The target is the molybdopterin synthase sulfur carrier subunit from an archaeon of the TACK group, a small ubiquitin-like protein that carries sulfur for molybdenum cofactor synthesis. The sequence modelled here may be one domain of it.

Target sequence: MKITVVLAGAFREVAGEKELIEELPEGASLKDLISALASRYDDLFEDIAGRSGEVSRDVALIVNNAFVFKLDRKLKDGDRVIISDLIEVSLGGG

The site combines two kinds of surface. One is apolar, formed by Ala10, Phe11 and Val14 on a helix together with Leu44 and Val59. The other is polar and largely acidic: the loop from Asp42 to Asp47, the loop around Ser56, Arg57 and Asp58, and the strand end at Asp85, which leads into Leu86, Ile87 and Glu88.

The binder is a nanobody, a single antibody domain that reaches its target mainly through three loops, CDR1, CDR2 and CDR3. Its residues are numbered sequentially along the chain shown, not by an antibody scheme.

Starting binder: EVQLVESGGGLVQAGGSLRLSCAASGRTFGFYYMGWFRQAPGKERTFVARIRMRFRTKYYADSVKGRFTISRDNAKNTVYLQMNSLKPEDTAIYYCAATRSYAGTGEYEYWGQGTQVTVSS

Backbone model:
């Protein structure tokens, strides 16, 4: 199956790519997608999740317009996954 | 338990260079920033540089911009401070610090013991 990956924010800047296509076996999860990306990029995609599978607080993962907070999410052919950094609102409107 | 250990300090003539290292050990998962701070005799501790660990984004105090470079190793266990064109006013104890806050600008939770840097004229 083919997954469209959109890199945003600091992920886009470091990777030098806006969008890419990953081919994965049918039934693959978001964890499998992250593992495939980690093999293509040095340490950029390391430690995206902790031991229990929760997404790191500095990362946003969005699958088809919905935030995902665990890597066990199953993917389907043609899914669109956005990967972006999160910054705590220390610059906030206040 | 977390430990940060600085090394590489010493005595150097003005215009010289030093490279500081900070080795992190223990539970380092979730260290979103690591940084360097310094404290001159009789002064408050001040920010020098920090690095956003995942992205290697680097931030510097204006007083060291262009002279100092922060970096990290690929394993994310060690950060470095390359200090070039050193001036007597760079004389201080240099502290390594780390935070699990993804903002980077607040108080840091983990601190090393410091390493002395002395720049003679």
């Amino acid at each position: 199956m083919k997954i469209t990956v959109v890199l945003a924010g600091a992920f886009r800047e470091v990777a030098g790519e806006k969008e890419l296509i990953e081919e994965l076996p049918e039934g693959a999860s978001l964890k499998d997608l992250i593992s495939a990306l980690a093999s293509r990029y040095d340490d950029l995609f390391e430690d995206i999740a902790g031991r229990s599978g929760e997404v790191s607080r500095d990362v946003a993962l969005i699958v088809n317009n919905a935030f995902v907070f665990k890597l066990d999410r199953k993917l389907k052919d043609g899914d669109r996954v956005i990967i972006s950094d999160l910054i705590e609102v220390s610059l906030g409107g206040g | 338990e977390v430990q940060l250990v600085e090394s590489g300090g010493g005595l150097v003539q003005a215009g010289g260079s030093l490279r500081l290292s900070c080795a992190a050990s223990g539970r380092t998962f979730g260290f979103y920033y690591m940084g360097w701070f310094r404290q001159a005799p009789g002064k408050e501790r001040t920010f020098v540089a920090r690095i956003r660990m995942r992205f290697r984004t680097k931030y510097y105090a204006d007083s060291v911009k262009g002279r100092f470079t922060i970096s990290r190793d690929n394993a994310k266990n060690t950060v470095y401070l390359q200090m070039n064109s050193l001036k007597p006013e760079d004389t201080a104890i240099y502290y390594c610090a780390a935070t699990r806050s993804y903002a980077g600008t607040g108080e840091y939770e983990y601190w090393g013991q410091g390493t002395q840097v002395t720049v003679s004229s």

In the starting model, CDR2 supplies Arg52, Arg54, Phe55 and Arg56, CDR1 supplies Phe29 and Tyr32, and CDR3 lies near Arg57 and Glu88 through Ser101, Tyr102 and Ala103. Framework residues Arg72 and Lys76 sit by Asp43. The structures are modelled, and every effect on binding reported below is a computed score of the interface, not a laboratory measurement. Each round alters the best design so far, called the incumbent, and a variant replaces it only if it is predicted to do better.

The first round tests F55G + R56H in CDR2. In the starting binder, Phe55 lies against target residues Ala10, Phe11, Val14, Leu44 and Asp85, while Arg56 forms a salt bridge with Asp43. If the pair is applied to the binder, predicted binding goes down sharply, and the incumbent stays. The model no longer settles on a reliable placement, so no new contacts can be read. Glycine has no side chain to fill the apolar site, a likely cost, though the histidine may contribute.

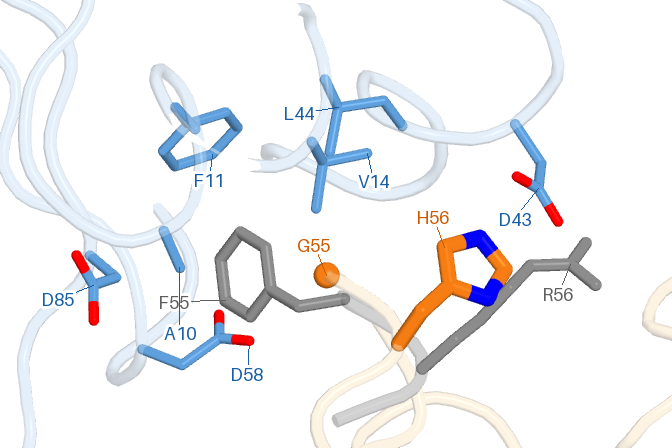
Gray marks the old side chains, orange the new ones of F55G + R56H, and blue the target's residues, including Phe11, Asp43 and Leu44. These views use one predicted model apiece and draw its polar contacts as dashes; the text goes by what most predictions agree on, which may be fewer bonds.

The second round makes one substitution, F55I, at the same CDR2 position, where the phenylalanine ring touches Ala10, Phe11, Val14, Leu44 and Asp85. For this variant, the predicted affinity shows a large loss, and the incumbent is kept. Again no dependable pose emerges. Isoleucine is apolar but not aromatic, so greasiness alone is probably not enough here.

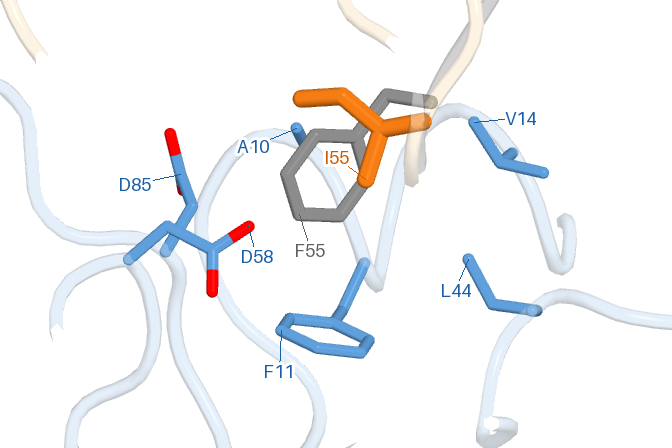
F55I, modelled onto the earlier pose, beside target residues Ala10, Phe11, Val14 and Leu44.

The next round examines F55W + S101R + T105S. Phe55 has the apolar contacts already described, Ser101 in CDR3 hydrogen-bonds to Glu88, and Thr105 has no steady contact with the target. Predicted binding is strongly diminished by the combination, which is set aside. The binding arrangement is lost in the model. Tryptophan keeps an aromatic ring but is bulkier than phenylalanine, which may strain the fit; the two CDR3 changes prevent a firm assignment.

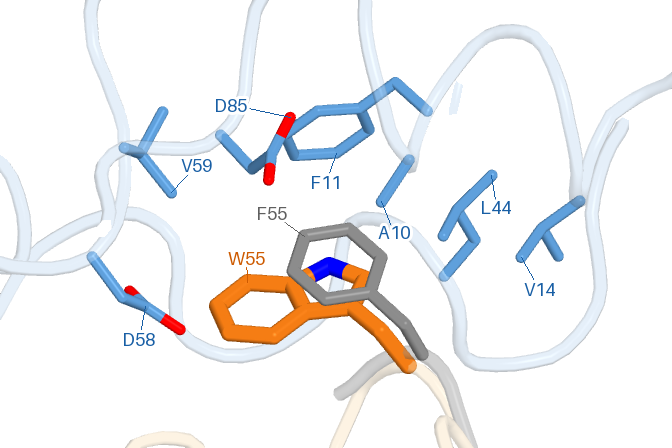
F55W, modelled onto the earlier pose, near target residues Phe11, Val14, Leu44 and Val59.

Attention moves to CDR3 with Y102R. Tyr102 rests against Arg57, Asp58, Ile87 and Glu88 of the target. Introduced into the binder, the substitution gives a modelled affinity that is badly compromised, and the incumbent is unchanged. The prediction offers no trustworthy contacts for the new arginine. Its positive charge would sit close to the target's own Arg57, and that repulsion is a plausible reason.

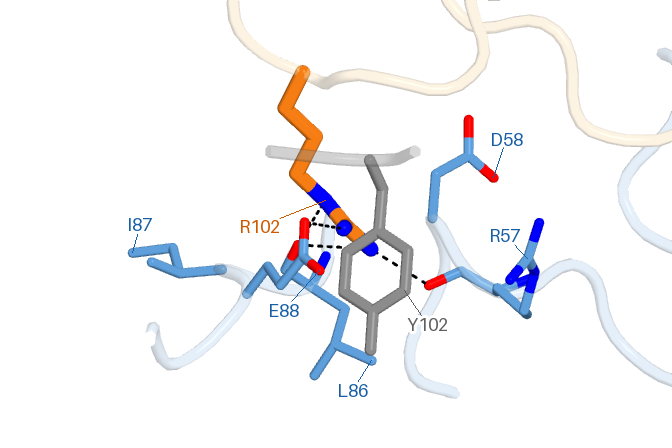
Y102R in CDR3, with target residues Arg57, Asp58, Ile87 and Glu88.

The fifth round combines F31I + M34F + A103T. Phe31 and Met34, both in CDR1, have no steady contact with the target, whereas Ala103 in CDR3 touches Glu88. I would call this combination a predicted winner for binding the target, by a plain margin, and it becomes the incumbent. Thr103 keeps the contact with Glu88, Ile31 and Phe34 remain without steady contacts, and framework Lys76 gains a salt bridge with Asp47. That added charge pairing may help, but the contacts do not show which substitution matters.

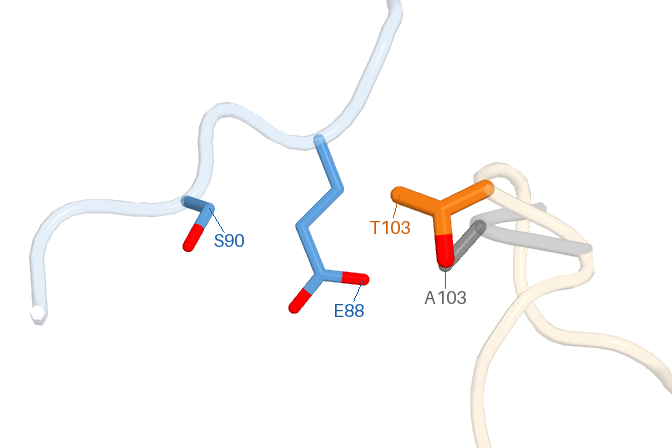
A103T in CDR3, close to target residues Glu88 and Ser90.

R52W follows. Arg52 in CDR2 lies against Asp85 and forms a salt bridge with it. If R52W is applied to the binder, predicted binding goes down by a large margin, and the incumbent holds. No confident placement survives. Tryptophan carries no positive charge to answer Asp85, which probably accounts for much of the loss.

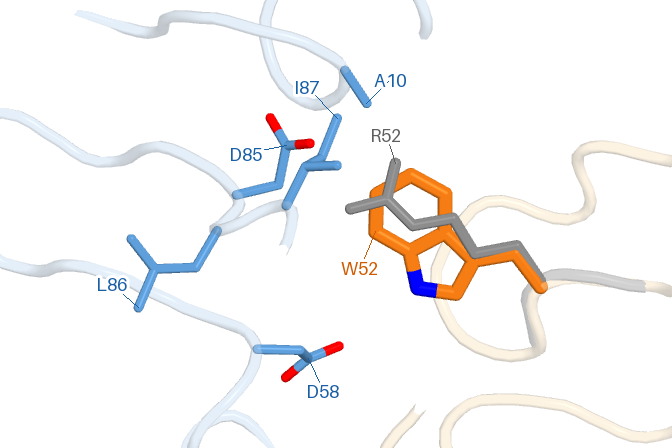
R52W, modelled onto the earlier pose, facing target residues Asp58, Asp85 and Leu86.

The same arginine, with the same contacts to Asp85, is then replaced by a polar but neutral residue in R52Q. The predicted affinity for this variant is again a large loss, and the design is not carried forward. The model cannot place the complex reliably. Glutamine can still hydrogen-bond, so the missing positive charge is the likelier explanation.

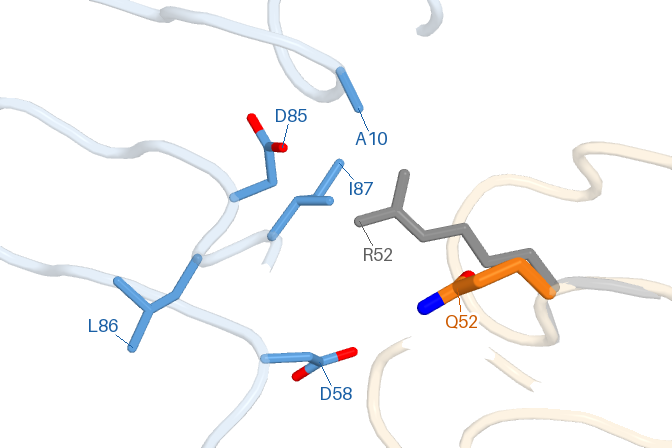
R52Q, with target residues Ala10, Asp58, Asp85 and Ile87.

Here R54K is examined. Arg54 in CDR2 lies against Phe11 and Val59, hydrogen-bonds through its side chain to the backbone of Glu46 and Asp47, and forms a salt bridge with Asp58. Predicted binding is greatly diminished by the substitution, and the incumbent remains. The new lysine has no dependable contacts. It retains the positive charge, so charge alone does not seem sufficient; arginine's larger capacity for hydrogen bonding may be what is missed.

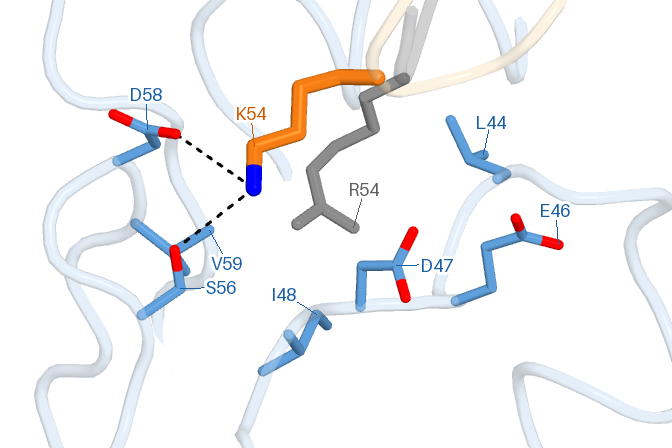
R54K in CDR2, among target residues Glu46, Asp47, Asp58 and Val59.

The ninth round joins F29Y + R56D + Y102S. In the incumbent, Phe29 of CDR1 touches Asp47, Ala49, Gly50 and Ser56, Arg56 pairs with Asp43, and Tyr102 lies against Arg57, Asp58, Ile87 and Glu88. Introduced together, these substitutions give a predicted affinity that is severely compromised, and none is kept. The modelled interface has no settled form. Aspartate at position 56 would put a negative charge opposite Asp43, a likely penalty, but the three effects cannot be separated.

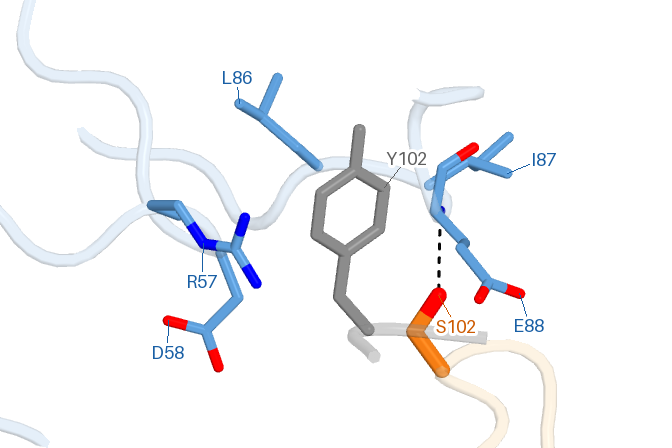
Y102S in CDR3, beside target residues Arg57, Asp58, Ile87 and Glu88.

Next comes Y32T + R56K. Tyr32 in CDR1 hydrogen-bonds to Ser56 and to the backbone of Arg57, and lies against Arg57 and Asp58; Arg56 again pairs with Asp43. I would call the pair a predicted loser for binding the target, by a plain rather than a large margin, so the incumbent stands. This time the pose holds. Thr32 keeps only Asp58, and Lys56 no more than grazes Asp43. Arg54 gains a hydrogen bond to the backbone of Leu44, but Phe29 loses Ser56, Lys76 loses its salt bridge with Asp47, and Tyr102 loses Glu88. Threonine is smaller and lacks the aromatic ring, which fits the thinner contact, though the lysine may share the blame.

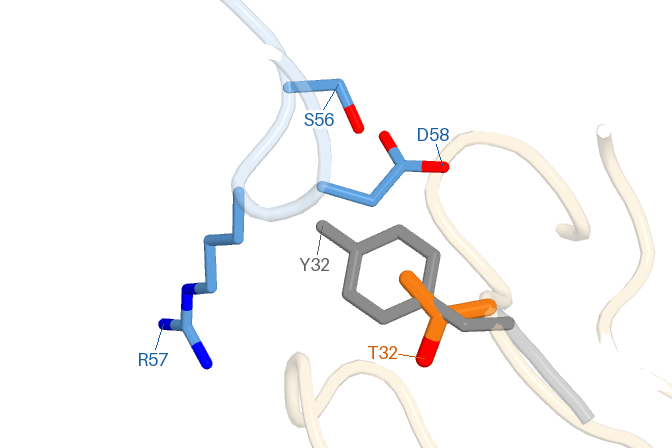
Y32T in CDR1, with target residues Ser56, Arg57 and Asp58.

The eleventh round tests F55A + Y102H + T103N. Phe55 occupies the apolar site, Tyr102 touches Arg57, Asp58, Ile87 and Glu88, and Thr103 touches Glu88. If all three are applied to the binder, predicted binding goes down heavily, and the incumbent is retained. No reliable arrangement is found. Alanine leaves much of the phenylalanine's volume unfilled, a probable contributor, but the CDR3 changes obscure its share.

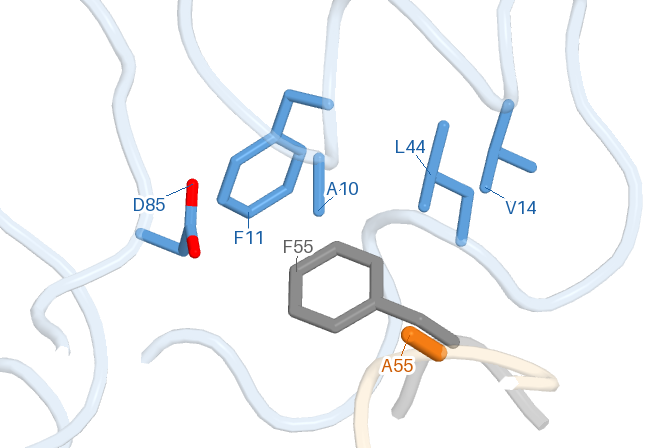
F55A, modelled onto the earlier pose, near target residues Ala10, Phe11, Val14 and Leu44.

Two neighbouring CDR3 residues change in Y102N + T103K, with the same starting contacts: Tyr102 on Arg57, Asp58, Ile87 and Glu88, and Thr103 on Glu88. For this variant, the predicted affinity is a large loss, and the pair is dropped. The model gives no stable pose. Lysine should suit the acidic Glu88, so the smaller, more polar asparagine is perhaps the heavier cost, although nothing here isolates it.

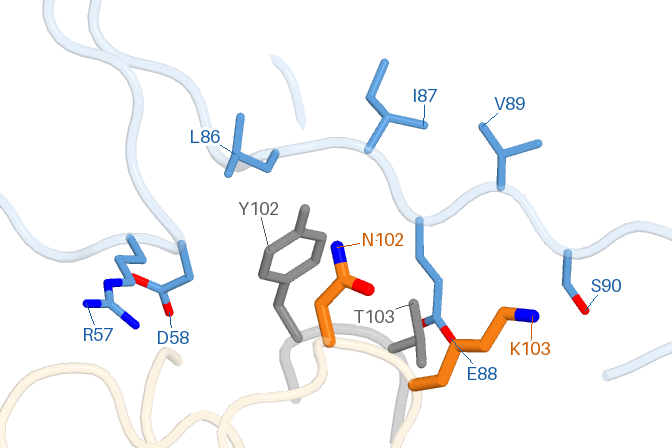
Y102N + T103K in CDR3, near target residues Arg57, Asp58, Ile87 and Glu88.

Here T99S + R100Q is examined. Neither Thr99 nor Arg100, both in CDR3, has a steady contact with the target. Predicted binding is enhanced by the pair, by a plain margin, and the variant becomes the incumbent. Gln100 now lightly touches Arg57, Ser99 still has no steady contact, and Arg52 gains a hydrogen bond to the backbone of Leu86, while Lys76 loses its salt bridge with Asp47. Removing a positive charge near the target's Arg57 may ease repulsion, but the two substitutions are not tested apart.

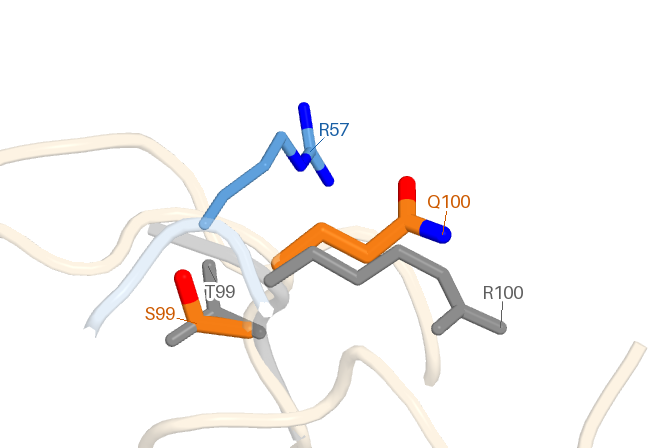
T99S + R100Q in CDR3, with target residue Arg57.

The following round makes F29P + R50D + F55R. Phe29 touches Asp47, Ala49, Gly50 and Ser56, Arg50 in CDR2 has no steady contact, and Phe55 fills the apolar site. Introduced into the binder, the three give a predicted affinity that is deeply compromised, and the incumbent is untouched. No dependable contacts remain. A charged arginine is poorly suited to the apolar surroundings of position 55, one likely cause among three possible ones.

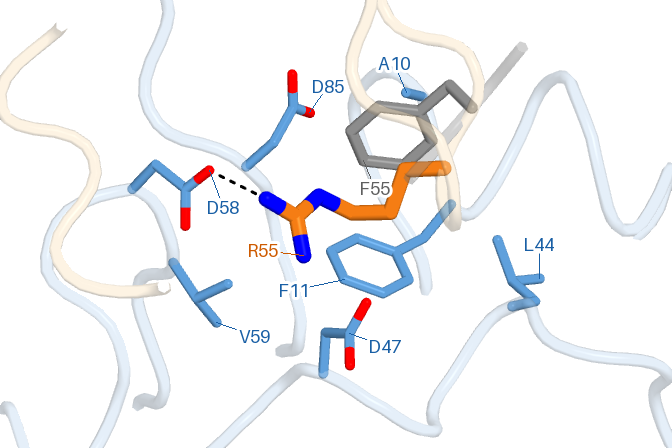
F55R in CDR2, among target residues Phe11, Leu44, Asp58 and Asp85.

Y32D is tried alone. Tyr32 has its hydrogen bonds to Ser56 and the backbone of Arg57, and its contact with Arg57 and Asp58. I would call this substitution a clear predicted loser for binding the target, with a large drop, and it is rejected. The modelled pose falls apart. Aspartate lacks the aromatic ring and brings a negative charge near Asp58, either of which could explain the result.

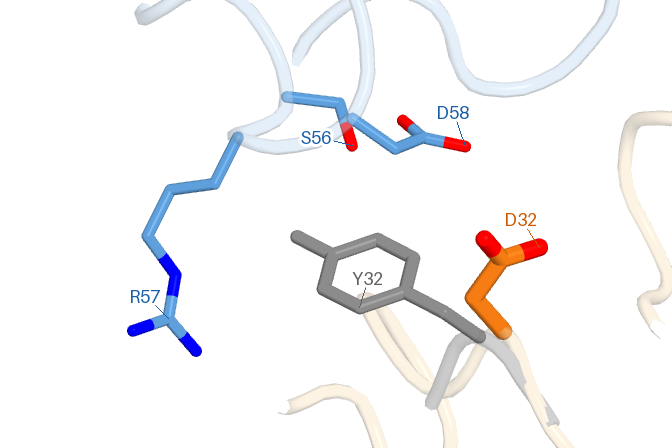
Y32D, modelled onto the earlier pose, near target residues Ser56, Arg57 and Asp58.

The sixteenth round combines F29Y + R52T + R56I. Phe29 touches Asp47, Ala49, Gly50 and Ser56. Arg52 forms salt bridges with Asp85 and Glu88 and hydrogen-bonds to the backbone of Leu86, and Arg56 pairs with Asp43. If the three are applied to the binder, predicted binding goes down by a large margin, and the incumbent survives. The complex is not placed with confidence. Two positive charges facing acidic residues disappear at once, the most natural explanation, while the effect of F29Y stays hidden.

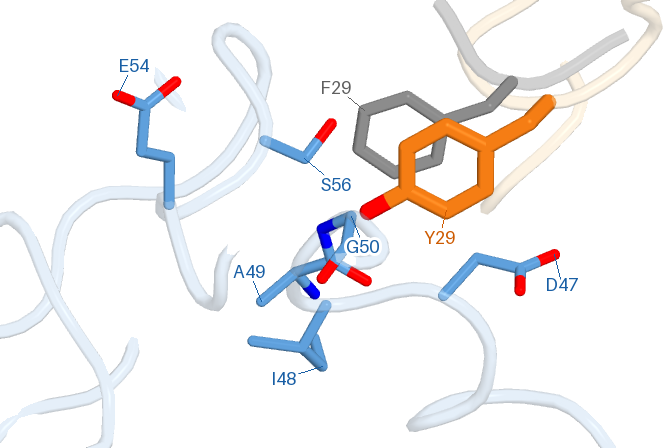
F29Y, modelled onto the earlier pose, beside target residues Asp47, Ala49, Gly50 and Ser56.

T57I + Y59R changes the far end of CDR2. Thr57 has no steady contact, and Tyr59 hydrogen-bonds to Glu88. For this variant, the predicted affinity is a large loss, and the incumbent is kept. No reliable pose is recovered. An arginine ought to tolerate Glu88, so the contacts do not explain the result.

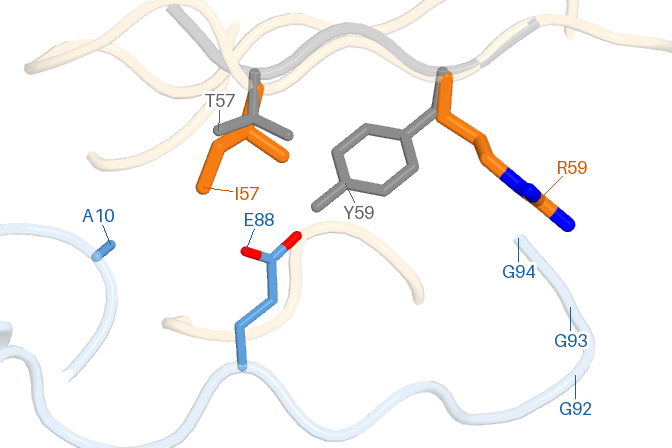
T57I + Y59R, modelled onto the earlier pose, near target residues Ala10, Glu88 and Gly92.

Y102I returns to CDR3. In the incumbent, Tyr102 lies against Arg57, Asp58 and Leu86. Here the substitution stands alone, and predicted binding is enhanced by it, by a plain margin, so it is carried forward. Ile102 keeps all three neighbours. Lys76 gains a hydrogen bond to the backbone of Asp43, and the backbone of Gln100 hydrogen-bonds to Arg57, while Arg52 gives up its bond to the backbone of Leu86. An uncharged, apolar side chain probably suits Leu86 well.

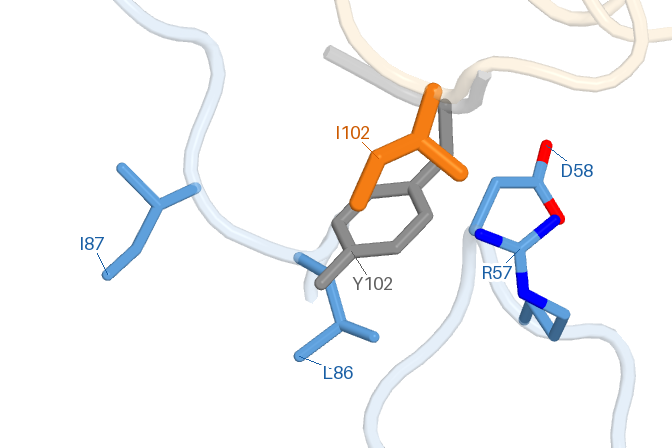
Y102I in CDR3, with target residues Arg57, Asp58, Leu86 and Ile87.

This last incumbent is the overall best, and it is predicted to bind far better than the starting design. It carries F31I + M34F + T99S + R100Q + Y102I + A103T.

Final binder: EVQLVESGGGLVQAGGSLRLSCAASGRTFGIYYFGWFRQAPGKERTFVARIRMRFRTKYYADSVKGRFTISRDNAKNTVYLQMNSLKPEDTAIYYCAASQSITGTGEYEYWGQGTQVTVSS

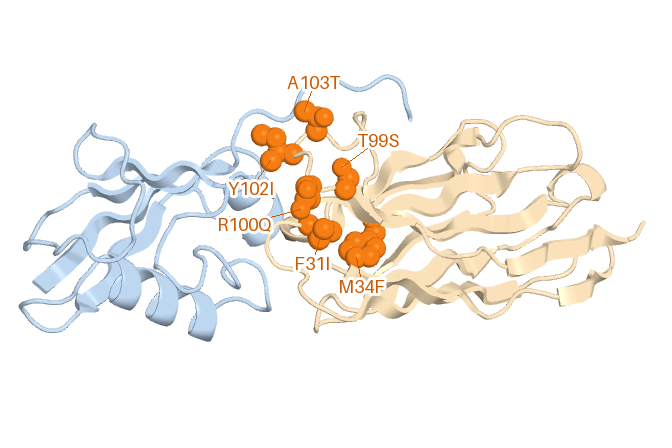
The whole final complex, with the target in pale blue, the binder in pale orange, and the side chains that differ from the start as orange spheres.

Taken together, the predictions favor a binder that meets this target with an aromatic plug surrounded by arginines. Position 55 carries the apolar contact and favors phenylalanine: isoleucine fails alone, and glycine, alanine, tryptophan and arginine fail in combinations. Position 52 favors arginine opposite Asp85, since tryptophan and glutamine each fail alone. Position 54 favors arginine specifically, because even lysine is predicted to be much worse. Arginine at 56 suits Asp42 and Asp43, but its replacements are never tested alone, so its own weight is uncertain.

In CDR1, position 32 favors tyrosine; aspartate fails alone, and threonine is worse alongside a second change. Phenylalanine at 29 is retained, though its replacements appear only in combinations. In CDR3, position 102 favors uncharged, apolar bulk: isoleucine improves on tyrosine, arginine fails alone, and serine, histidine and asparagine fail in company. The gains that accompany the changes at 31, 34, 99, 100 and 103 belong to their groups, not to any single residue. What the predictions advise against is removing positive charge that faces the acidic residues, putting negative charge beside them, or placing a side chain of another size or character where Phe55 sits.